Scientist: The target is the YwbE family protein from Desulfocurvibacter africanus, possibly one domain of it: MQEHLKPNRCYSKPTKDMNVAFDNRKRDDCKPGRRVQIVLKQDQRTGRTVAGIIGQVLTSSPYHSRGIKVRLTDGRVGRVAHFEEDDAAKNHSS
The starting antibody Fv, heavy chain (HC) then light chain (LC), each numbered sequentially: VH: EVQLQQPGPVLVKPGPSVKISCKASGFPITENVIHWVKQSHGKSLEWIGLVFPANGRTYYNQQFKGKATLTVDTSSSTAYMDLNSLTSEDSAVYYCTRTSEDNSALDVWGTGTTVTVSS VL: QIVLTQSPALMAASPGEKVTITCSVSSSSKSITVHWYQQKSETSPKPWIYGASNLDSGVPVRFSGSGSGTSYSLTISSMEAEDAATYYCQQSLGPIRTFGGGTKLEIK

Structure prediction before any mutation:
């Protein structure tokens, strides 16, 4: 079981912990500027992902079970599968 | 039917600025990314930058920061590039273009606007 | 800083000849994507080959693209007069776009 990121005790707003993993199905977690891997429409059968930076969020609802649809800064469109911050948190096992 | 329309040639003096329009038709401009590209007289293409019309986010080639300003008026489906402090080195053809959402290629190009800076 | 070097800068070919144009990328990344554009005199560039090897709609099958990493090529199996144009490779890395210097291809 992967441990979330170690807490940072020096924060001015105690409501958010650096150990909270982002959820690819929640619109509020898919903010422009975040590094992600997405599944392009053409890759849905294989589940292959491509890496990029979110430029624009396309899904309007706050939740989508298959992942939030985004446009990357390179222009490609697909559904978010993972966050690269989550990969870093995963490497720190808990 | 998908088009990016740009004005014809412009002749300007050194020093002031010029603002070039790029009107999108046949697709919603807010569902795309608009890039600008400079082509100096018969030479290579240089990427200037891009704008996301839906949220106004921009990215610039470092060489064009301070020279070019990219904006969008979503109500008129028009992107703009403002070039300031004009010199003869700014004489070029300027294209707007959009990205393919499937493969990232620049799939639709504007007609180009020739800017001539002459004293 | 990424530099795309096209070779040759200028060439000519007779009808029926095989043509190969190369594009070298100064460093590689698994996030880069390479595209090719055709530009004829006094017109806008046209998308030609995307993702190194995929022909854009309407591009004749005599064209092909290949390559990966730092080395890419565009090939015309049998030159035709209408293929005379300037060809540009272009690298896409996130928002950033970098063009090669172009290869002007003339018909003999």
């Amino acid at each position: 079981m992967q441990e979330h990121l170690k807490p940072n005790r020096c924060y001015s707003k105690p409501t958010k912990d650096m150990n909270v993993a982002f959820d690819n199905r929640k619109r509020d977690d898919c903010k422009p500027g975040r590094r992600v891997q997405i599944v392009l429409k053409q890759d849905q059968r294989t589940g292959r992902t491509v890496a990029g930076i979110i430029g624009q969020v396309l899904t309007s609802s706050p939740y989508h079970s298959r992942g939030i649809k985004v446009r990357l800064t390179d222009g490609r469109v697909g559904r978010v599968a993972h966050f690269e911050e989550d990969d870093a948190a995963k490497n720190h096992s808990s | 039917e998908v088009q990016l329309q740009q004005p014809g040639p412009v002749l300007v003096k050194p020093g002031p600025s010029v603002k070039i329009s790029c009107k999108a038709s046949g697709f919603p401009i807010t569902e795309n990314v608009i890039h600008w590209v400079k082509q100096s007289h018969g030479k290579s293409l240089e990427w200037i930058g891009l704008v996301f019309p839906a949220n106004g986010r921009t990215y610039y080639n470092q060489q064009f920061k301070g020279k070019a300003t990219l904006t969008v008026d979503t109500s008129s489906s028009t992107a703009y590039m403002d070039l300031n402090s004009l010199t003869s080195e700014d004489s070029a053809v300027y294209y707007c273009t959009r990205t393919s959402e499937d493969n990232s290629a620049l799939d639709v190009w504007g007609t180009g606007t020739t800017v001539t800076v002459s004293s | 800083q990424i530099v795309l070097t096209q070779s040759p800068a200028l060439m000519a070919a007779s009808p029926g000849e095989k043509v190969t144009i190369t594009c070298s990328v100064s460093s590689s990344s698994k996030s880069i994507t390479v595209h090719w554009y055709q530009q004829k005199s006094e017109t806008s560039p046209k998308p030609w080959i995307y993702g190194a090897s995929n022909l854009d709609s309407g591009v004749p099958v005599r064209f092909s693209g290949s390559g990966s990493g730092t080395s890419y090529s565009l090939t015309i199996s049998s030159m035709e007069a209408e293929d005379a144009a300037t060809y540009y490779c272009q690298q896409s890395l996130g928002p950033i776009r970098t063009f090669g210097g172009g290869t002007k291809l003339e018909i003999k």
Nothing here is measured in a lab: the structures are computed, and each effect is called from a structure prediction model's own score for the interface. What does HC Tyr59Leu, in CDR-H2, do to the starting design?

Colleague: HC Tyr59Leu far underperforms the starting design in silico, so that design stays the current lead. HC Tyr59 rests against the target's Thr73, while the leucine finds no lasting contact. Nearby, HC Phe52 loses the target's Gln56 and Arg71, and HC Asn55 loses its side-chain hydrogen bond to the Gly55 backbone. Leucine lacks tyrosine's aromatic ring and hydroxyl, which probably matters here.

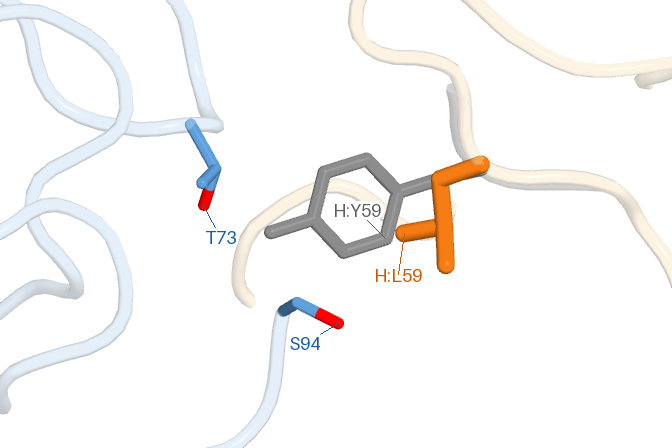
HC Tyr59Leu near target Thr73 and Ser94, with the old side chain gray, the new one orange and the target blue. In every panel, a dashed line is a polar contact in that particular model; the discussion ignores those that don't recur across predictions.

Scientist: And HC Tyr59Gln + LC Gly94His + LC Pro95Tyr, the last two in CDR-L3?

Colleague: Computed binding goes down sharply for this triple mutant, and the current lead stands. The model finds no dependable pose, so the new contacts can't be read. In the lead, HC Tyr59 and LC Pro95 both lie against the target's Thr73, and LC Gly94 only grazes Thr73 and Asp74. Bulky side chains at LC 94 and 95 may crowd this spot, but the three effects can't be separated.

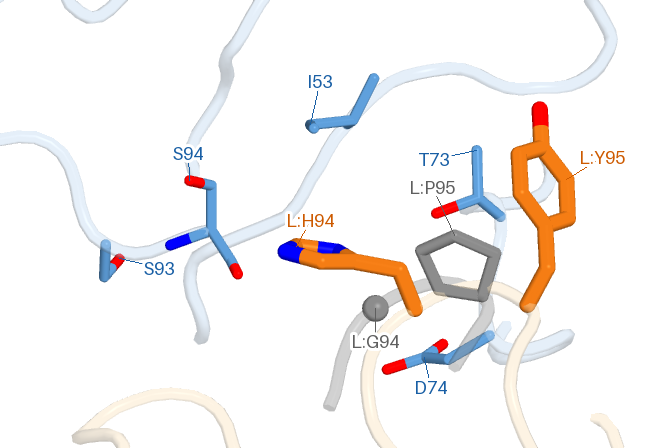
LC Gly94His and LC Pro95Tyr near target Ile53, Thr73 and Asp74.

Scientist: What about HC Thr30Tyr in CDR-H1, with HC Phe52Asp + HC Ala54Leu + HC Arg57Phe in CDR-H2?

Colleague: The modelled interaction gets much weaker, and the lead is unchanged. Again the mutant has no trustworthy pose. What it puts at risk is clear: HC Phe52 covers the target's Gly55, Gln56, Arg71 and Thr73, HC Thr30 makes a backbone hydrogen bond to Gln56, HC Ala54 touches Gln56, and HC Arg57 sits on Pro32. Aspartate gives up phenylalanine's broad nonpolar surface, a likely part of the loss.

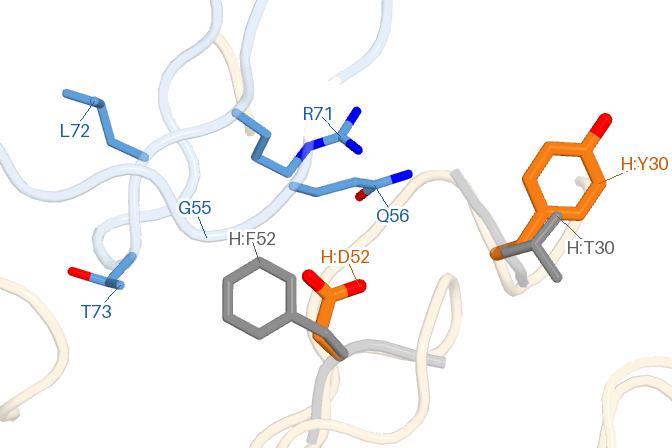
HC Phe52Asp and HC Thr30Tyr, laid onto the earlier design's pose, near target Gly55, Gln56, Arg71 and Thr73.

Scientist: Next, HC Thr30Asn + HC Glu31Arg in CDR-H1, HC Ser104Arg in CDR-H3 and LC Arg97Asp in CDR-L3?

Colleague: This mutant underperforms in silico, plainly though not drastically, and isn't kept. HC 30 and 31 still make their backbone hydrogen bonds to the target's Gln56 and Arg71. HC Ser104, which touches Asp74 and Arg76, becomes an arginine close to Arg76, and those like charges probably repel. LC Asp97 loses the side-chain bond to the Asp74 backbone. The pose shifts: HC Glu101 drops its backbone pairing with Val77, while LC Pro95 gains Ile53.

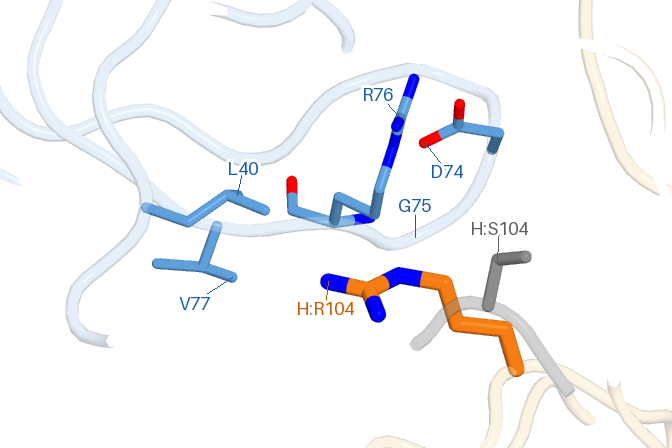
HC Ser104Arg near target Asp74, Gly75 and Arg76.

Scientist: How does HC Asn32Gly + HC Val33Ile + HC Phe52His + LC Pro95Trp fare? That is two CDR-H1 positions, one in CDR-H2 and one in CDR-L3.

Colleague: Computed binding falls a long way, and the lead stays put. No pose is reliable enough to interpret. HC Val33 and HC Phe52 both contact the target's Arg71 in the lead, HC Asn32 only brushes it, and LC Pro95 rests on Thr73. Histidine is smaller and more polar than phenylalanine, which may cost contact, but no single replacement can be blamed.

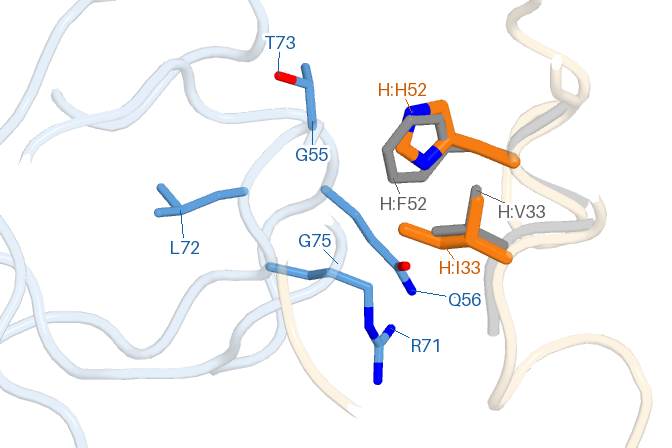
HC Phe52His and HC Val33Ile, laid onto the earlier design's pose, near target Gly55, Gln56, Arg71 and Thr73.

Scientist: And HC Glu31Asn in CDR-H1 with HC Thr99Leu + HC Ser100Thr + HC Ser104Glu in CDR-H3?

Colleague: The modelled interaction gets weaker, so the lead is kept. HC Asn31 retains the backbone bond to the target's Arg71, and HC Leu99 now presses on Gly75, where threonine made only slight contact. HC Thr100 loses a faint touch on Gly75 and Arg76. HC Glu104 gains a salt bridge with Arg76 but also sits near Asp74, a like charge that may offset it. HC Glu101 loses its backbone pairing with Val77.

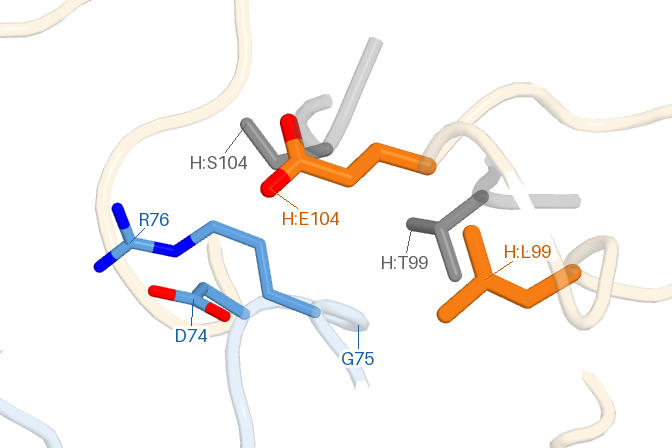
HC Ser104Glu and HC Thr99Leu near target Asp74, Gly75 and Arg76.

Scientist: What does LC Pro95Thr, in CDR-L3, do by itself?

Colleague: LC Pro95Thr outperforms the starting design in silico and becomes the current lead. Proline only rests against the target's Thr73; threonine keeps that contact and adds a hydrogen bond to the same residue. A small side chain with a hydroxyl seems to suit this polar neighbor.

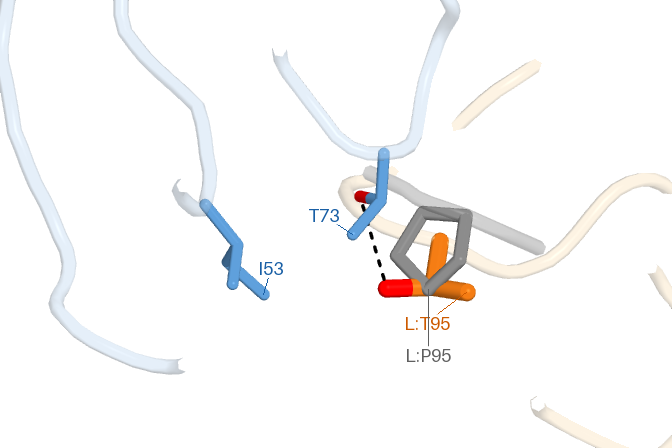
LC Pro95Thr near target Ile53 and Thr73, with the old binder laid onto the new pose.

Scientist: On that lead, what about HC Asn55Asp in CDR-H2, HC Asn103Tyr in CDR-H3 and LC Gly94Lys in CDR-L3?

Colleague: Predicted binding drops severely, and LC Pro95Thr remains the lead. The mutant's pose is too uncertain to read. HC Asn55 normally hydrogen-bonds through its side chain to the target's Gly55 backbone, while HC Asn103 and LC Gly94 make only light contacts, the first with Arg76, the second with Ile53, Thr73 and Asp74. The contacts don't show which replacement does the harm.

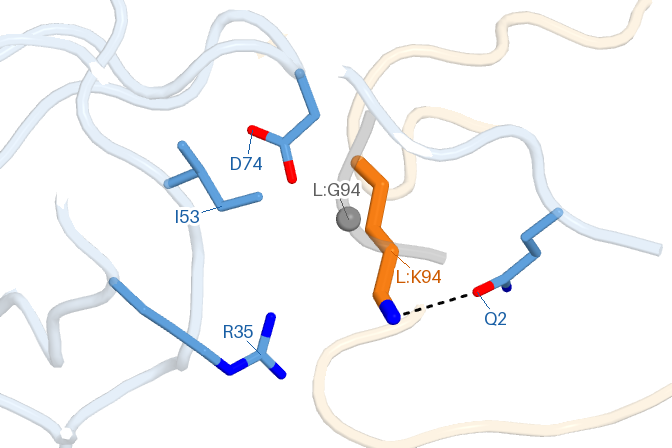
LC Gly94Lys near target Arg35, Ile53 and Asp74.

Scientist: Does HC Arg57Tyr, in CDR-H2, change anything?

Colleague: HC Arg57Tyr underperforms the current lead in silico and is dropped, even though it touches more. Arginine contacts only the target's Pro32; tyrosine reaches Pro32, Gly33, Gly55 and Thr73. HC Thr30 gains a backbone bond to Gln56 and HC Leu50 gains Thr73, but HC Tyr59 loses Thr73. The bulky new ring may be displacing HC Tyr59.

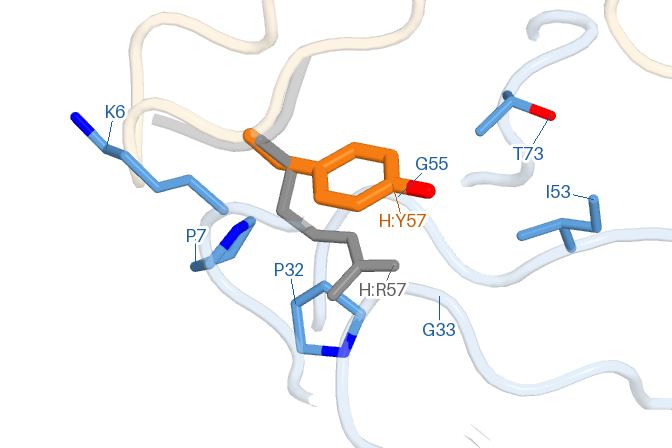
HC Arg57Tyr near target Pro32, Gly33, Gly55 and Thr73, with the old binder laid onto the new pose.

Scientist: HC Leu50Ile, also in CDR-H2, looks conservative. What happens?

Colleague: The modelled interaction weakens greatly, and the lead holds. Both side chains make just a slight contact with the target's Thr73. The one recorded loss is HC Val33's contact with Arg71. Isoleucine's different shape might disturb that neighbor, but the contacts don't explain so large a drop.

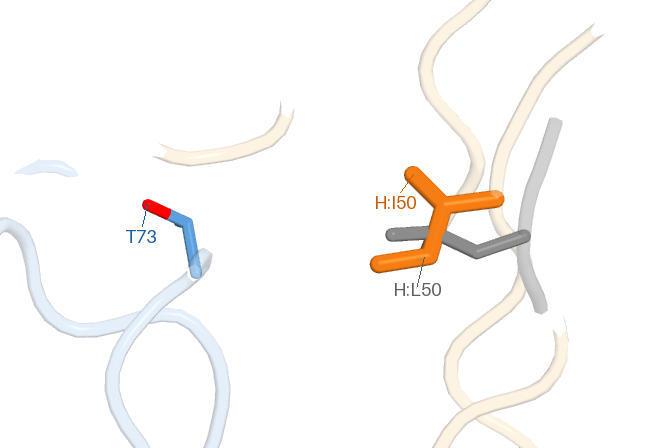
HC Leu50Ile near target Thr73.

Scientist: And HC Thr99Leu alone, in CDR-H3?

Colleague: Computed binding goes down, so this mutant isn't carried forward. As in the earlier four-part mutant, leucine settles on the target's Gly75 while HC Glu101 loses its backbone pairing with Val77. The pose shifts, HC Ser104 leaves Asp74 and Arg76, and HC Thr30 gains a backbone bond to Gln56. The larger nonpolar side chain probably gains its own contact at its neighbors' expense.

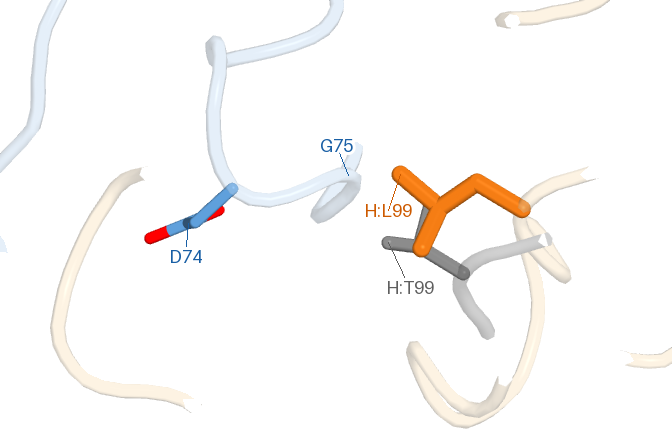
HC Thr99Leu near target Asp74 and Gly75.

Scientist: What of HC Phe52Tyr + HC Asn55Val in CDR-H2 with HC Thr99Asn + HC Ser100Gly in CDR-H3?

Colleague: It far underperforms in silico, leaving the lead as it is. The model settles on no credible pose. Valine's side chain can't make the hydrogen bond that HC Asn55 gives the target's Gly55 backbone, a plausible contributor. HC Phe52's wide contact is also altered, whereas HC Thr99 and HC Ser100 touch the target only lightly to begin with.

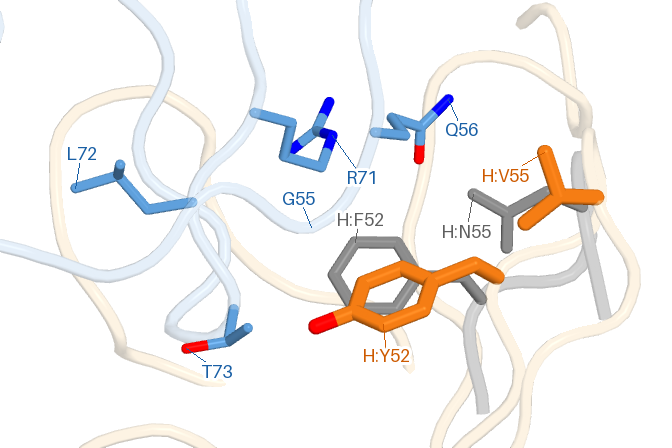
HC Phe52Tyr and HC Asn55Val near target Gly55, Gln56, Arg71 and Thr73.

Scientist: HC Phe52Tyr comes up again, now with LC Ser31Arg in CDR-L1 and LC Arg97Ile in CDR-L3. The result?

Colleague: Predicted binding is much weaker, and the lead is retained. There is no firm pose here either. Isoleucine can't replace the side-chain hydrogen bond from LC Arg97 to the target's Asp74 backbone, which may contribute. LC Ser31 has only a faint contact with Ala51, and HC Phe52's share of the loss remains unresolved.

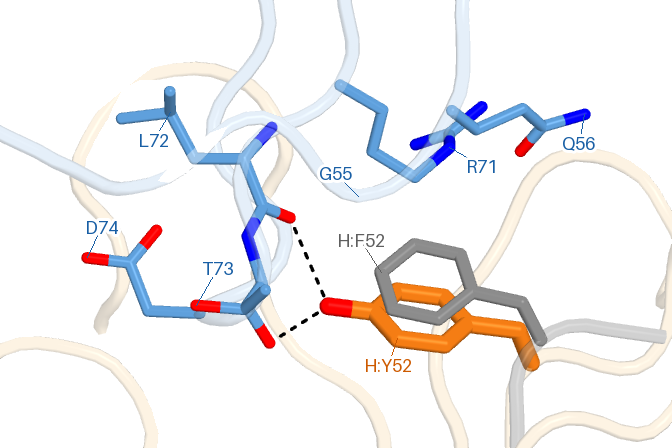
HC Phe52Tyr near target Gly55, Gln56, Arg71 and Thr73.

Scientist: Now HC Glu31Asp in CDR-H1, HC Ser104Gly in CDR-H3 and LC Ile32Ser in CDR-L1?

Colleague: This mutant outperforms in silico, and all three replacements join LC Pro95Thr in the current lead. HC Asp31 keeps the backbone bond to the target's Arg71, HC Gly104 touches Asp74 and Arg76 only lightly, and LC 32 has no steady contact before or after. Elsewhere, HC Thr99 gains Gly75, LC Ser31 gains Ala51 and LC Gly94 gains a backbone bond to Thr73, while LC Thr95 loses its hydrogen bond there. Less bulk at HC 104 may help the fit, but credit is shared.

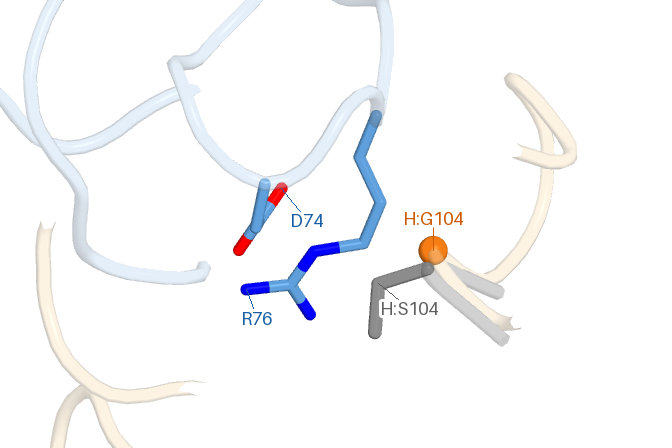
HC Ser104Gly near target Asp74 and Arg76.

Scientist: On this lead, what do HC Phe52Tyr + HC Tyr59Trp in CDR-H2 and LC Ser92Asp + LC Gly94Asp in CDR-L3 do?

Colleague: Computed binding goes down heavily, and the lead doesn't change. This time the pose is readable, and shifted. HC Tyr52 keeps the target's Gly55 and Thr73 but loses Gln56 and Arg71; HC Trp59 has no steady contact. LC Asp94 trades its backbone bond to Thr73 for a salt bridge with Arg35, and LC Asp92 loses a light touch on Asp74. HC Asn55 and HC Arg57 lose Gly55 and Pro32, HC Val33 swaps Arg71 for Gly75, and HC Thr99 bonds to the Asp74 backbone. One new charge pair apparently can't make up for such broad losses.

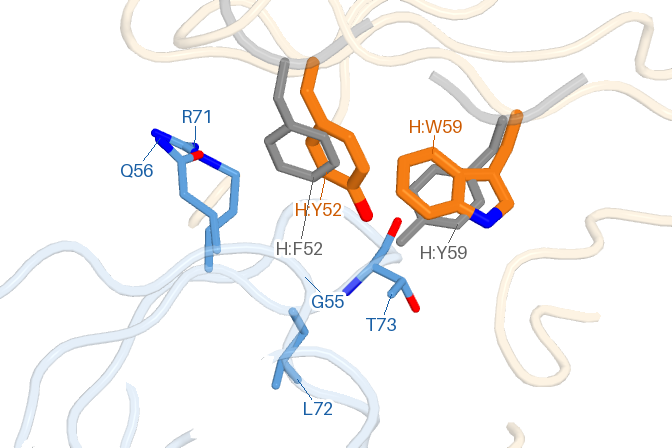
HC Phe52Tyr and HC Tyr59Trp near target Gly55, Gln56, Arg71 and Thr73.

Scientist: And LC Thr95Gln, in CDR-L3?

Colleague: LC Thr95Gln performs about level with the current lead in silico, so threonine stays. Glutamine makes hydrogen bonds to the target's Thr73 through both backbone and side chain, but LC Gly94 loses its own backbone bond to Thr73. Gain and loss plausibly cancel.

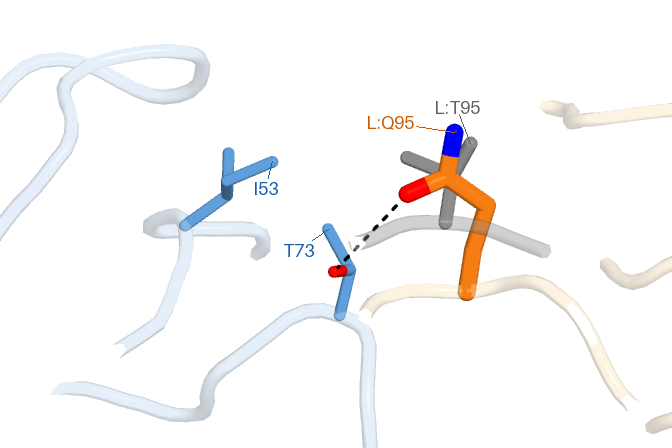
LC Thr95Gln near target Ile53 and Thr73.

Scientist: How about HC Arg57Ile in CDR-H2, HC Leu106Met in CDR-H3, LC Thr33Lys in CDR-L1 and LC Arg97Ala in CDR-L3?

Colleague: The modelled interaction gets stronger, and all four replacements enter the lead. HC Ile57 still covers the target's Pro32, a sensible nonpolar match. HC 106 has no steady contact either way. LC Ala97 gives up the bond to the Asp74 backbone, and LC Lys33 exchanges a faint touch on Arg76 for an unhelpful like charge near Arg48. The pose shifts: HC Thr99 loses Gly75, but LC Ser31 gains contact with Val50, a side-chain bond to the Ala51 backbone and a backbone bond to Arg76. Those gains may outweigh the losses, though no one replacement earns the credit.

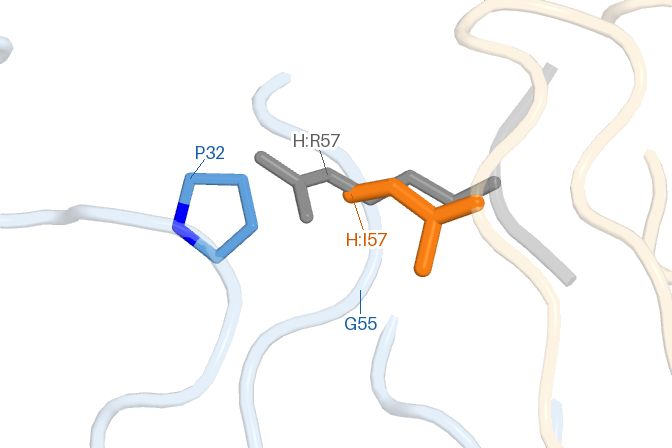
HC Arg57Ile near target Pro32 and Gly55.

Scientist: So which design finishes best?

Colleague: That last mutant, which far outperforms the starting design in silico. It carries HC Glu31Asp, Arg57Ile, Ser104Gly and Leu106Met, and LC Ile32Ser, Thr33Lys, Pro95Thr and Arg97Ala.
Final design: VH: EVQLQQPGPVLVKPGPSVKISCKASGFPITDNVIHWVKQSHGKSLEWIGLVFPANGITYYNQQFKGKATLTVDTSSSTAYMDLNSLTSEDSAVYYCTRTSEDNGAMDVWGTGTTVTVSS VL: QIVLTQSPALMAASPGEKVTITCSVSSSSKSSKVHWYQQKSETSPKPWIYGASNLDSGVPVRFSGSGSGTSYSLTISSMEAEDAATYYCQQSLGTIATFGGGTKLEIK

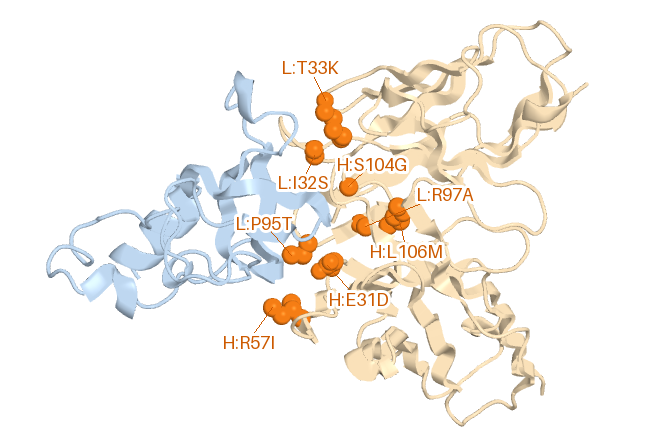
The whole final complex, with the target pale blue, the binder pale orange and the side chains that differ from the start as orange spheres.

Scientist: What does this target want from a binder?

Colleague: The predictions favor an aromatic anchor in CDR-H2, set against the target's Gly55, Gln56, Arg71 and Thr73. Keep HC Phe52 and HC Tyr59: every mutant that changes either one falls far behind, though only HC Tyr59Leu is tested alone. Keep HC Leu50 too, and HC Asn55 for its bond to the Gly55 backbone; its replacements fail only in groups. HC Glu101 pairs with Arg71 and Val77 and is never replaced, so its importance is inferred.

At HC 57, isoleucine on Pro32 is acceptable within a better group, while tyrosine alone does worse. At HC 99, avoid leucine. At HC 104, glycine appears in a better group, and charged arginine and glutamate in worse ones. HC 31 works through its backbone, so its side chain looks less critical.

On the light chain, position 95 favors a small or polar side chain facing Thr73: threonine helps, glutamine matches it, and the bulky aromatics appear only in failing groups. Leave Gly94 alone, since histidine, lysine and aspartate all sit in failing groups, and keep Ser31 small and polar. Position 97 can lose its arginine, at least in the final combination. Be wary of adding positive charge near the target's Arg48 and Arg76; LC Lys33 is tolerated, not shown to help.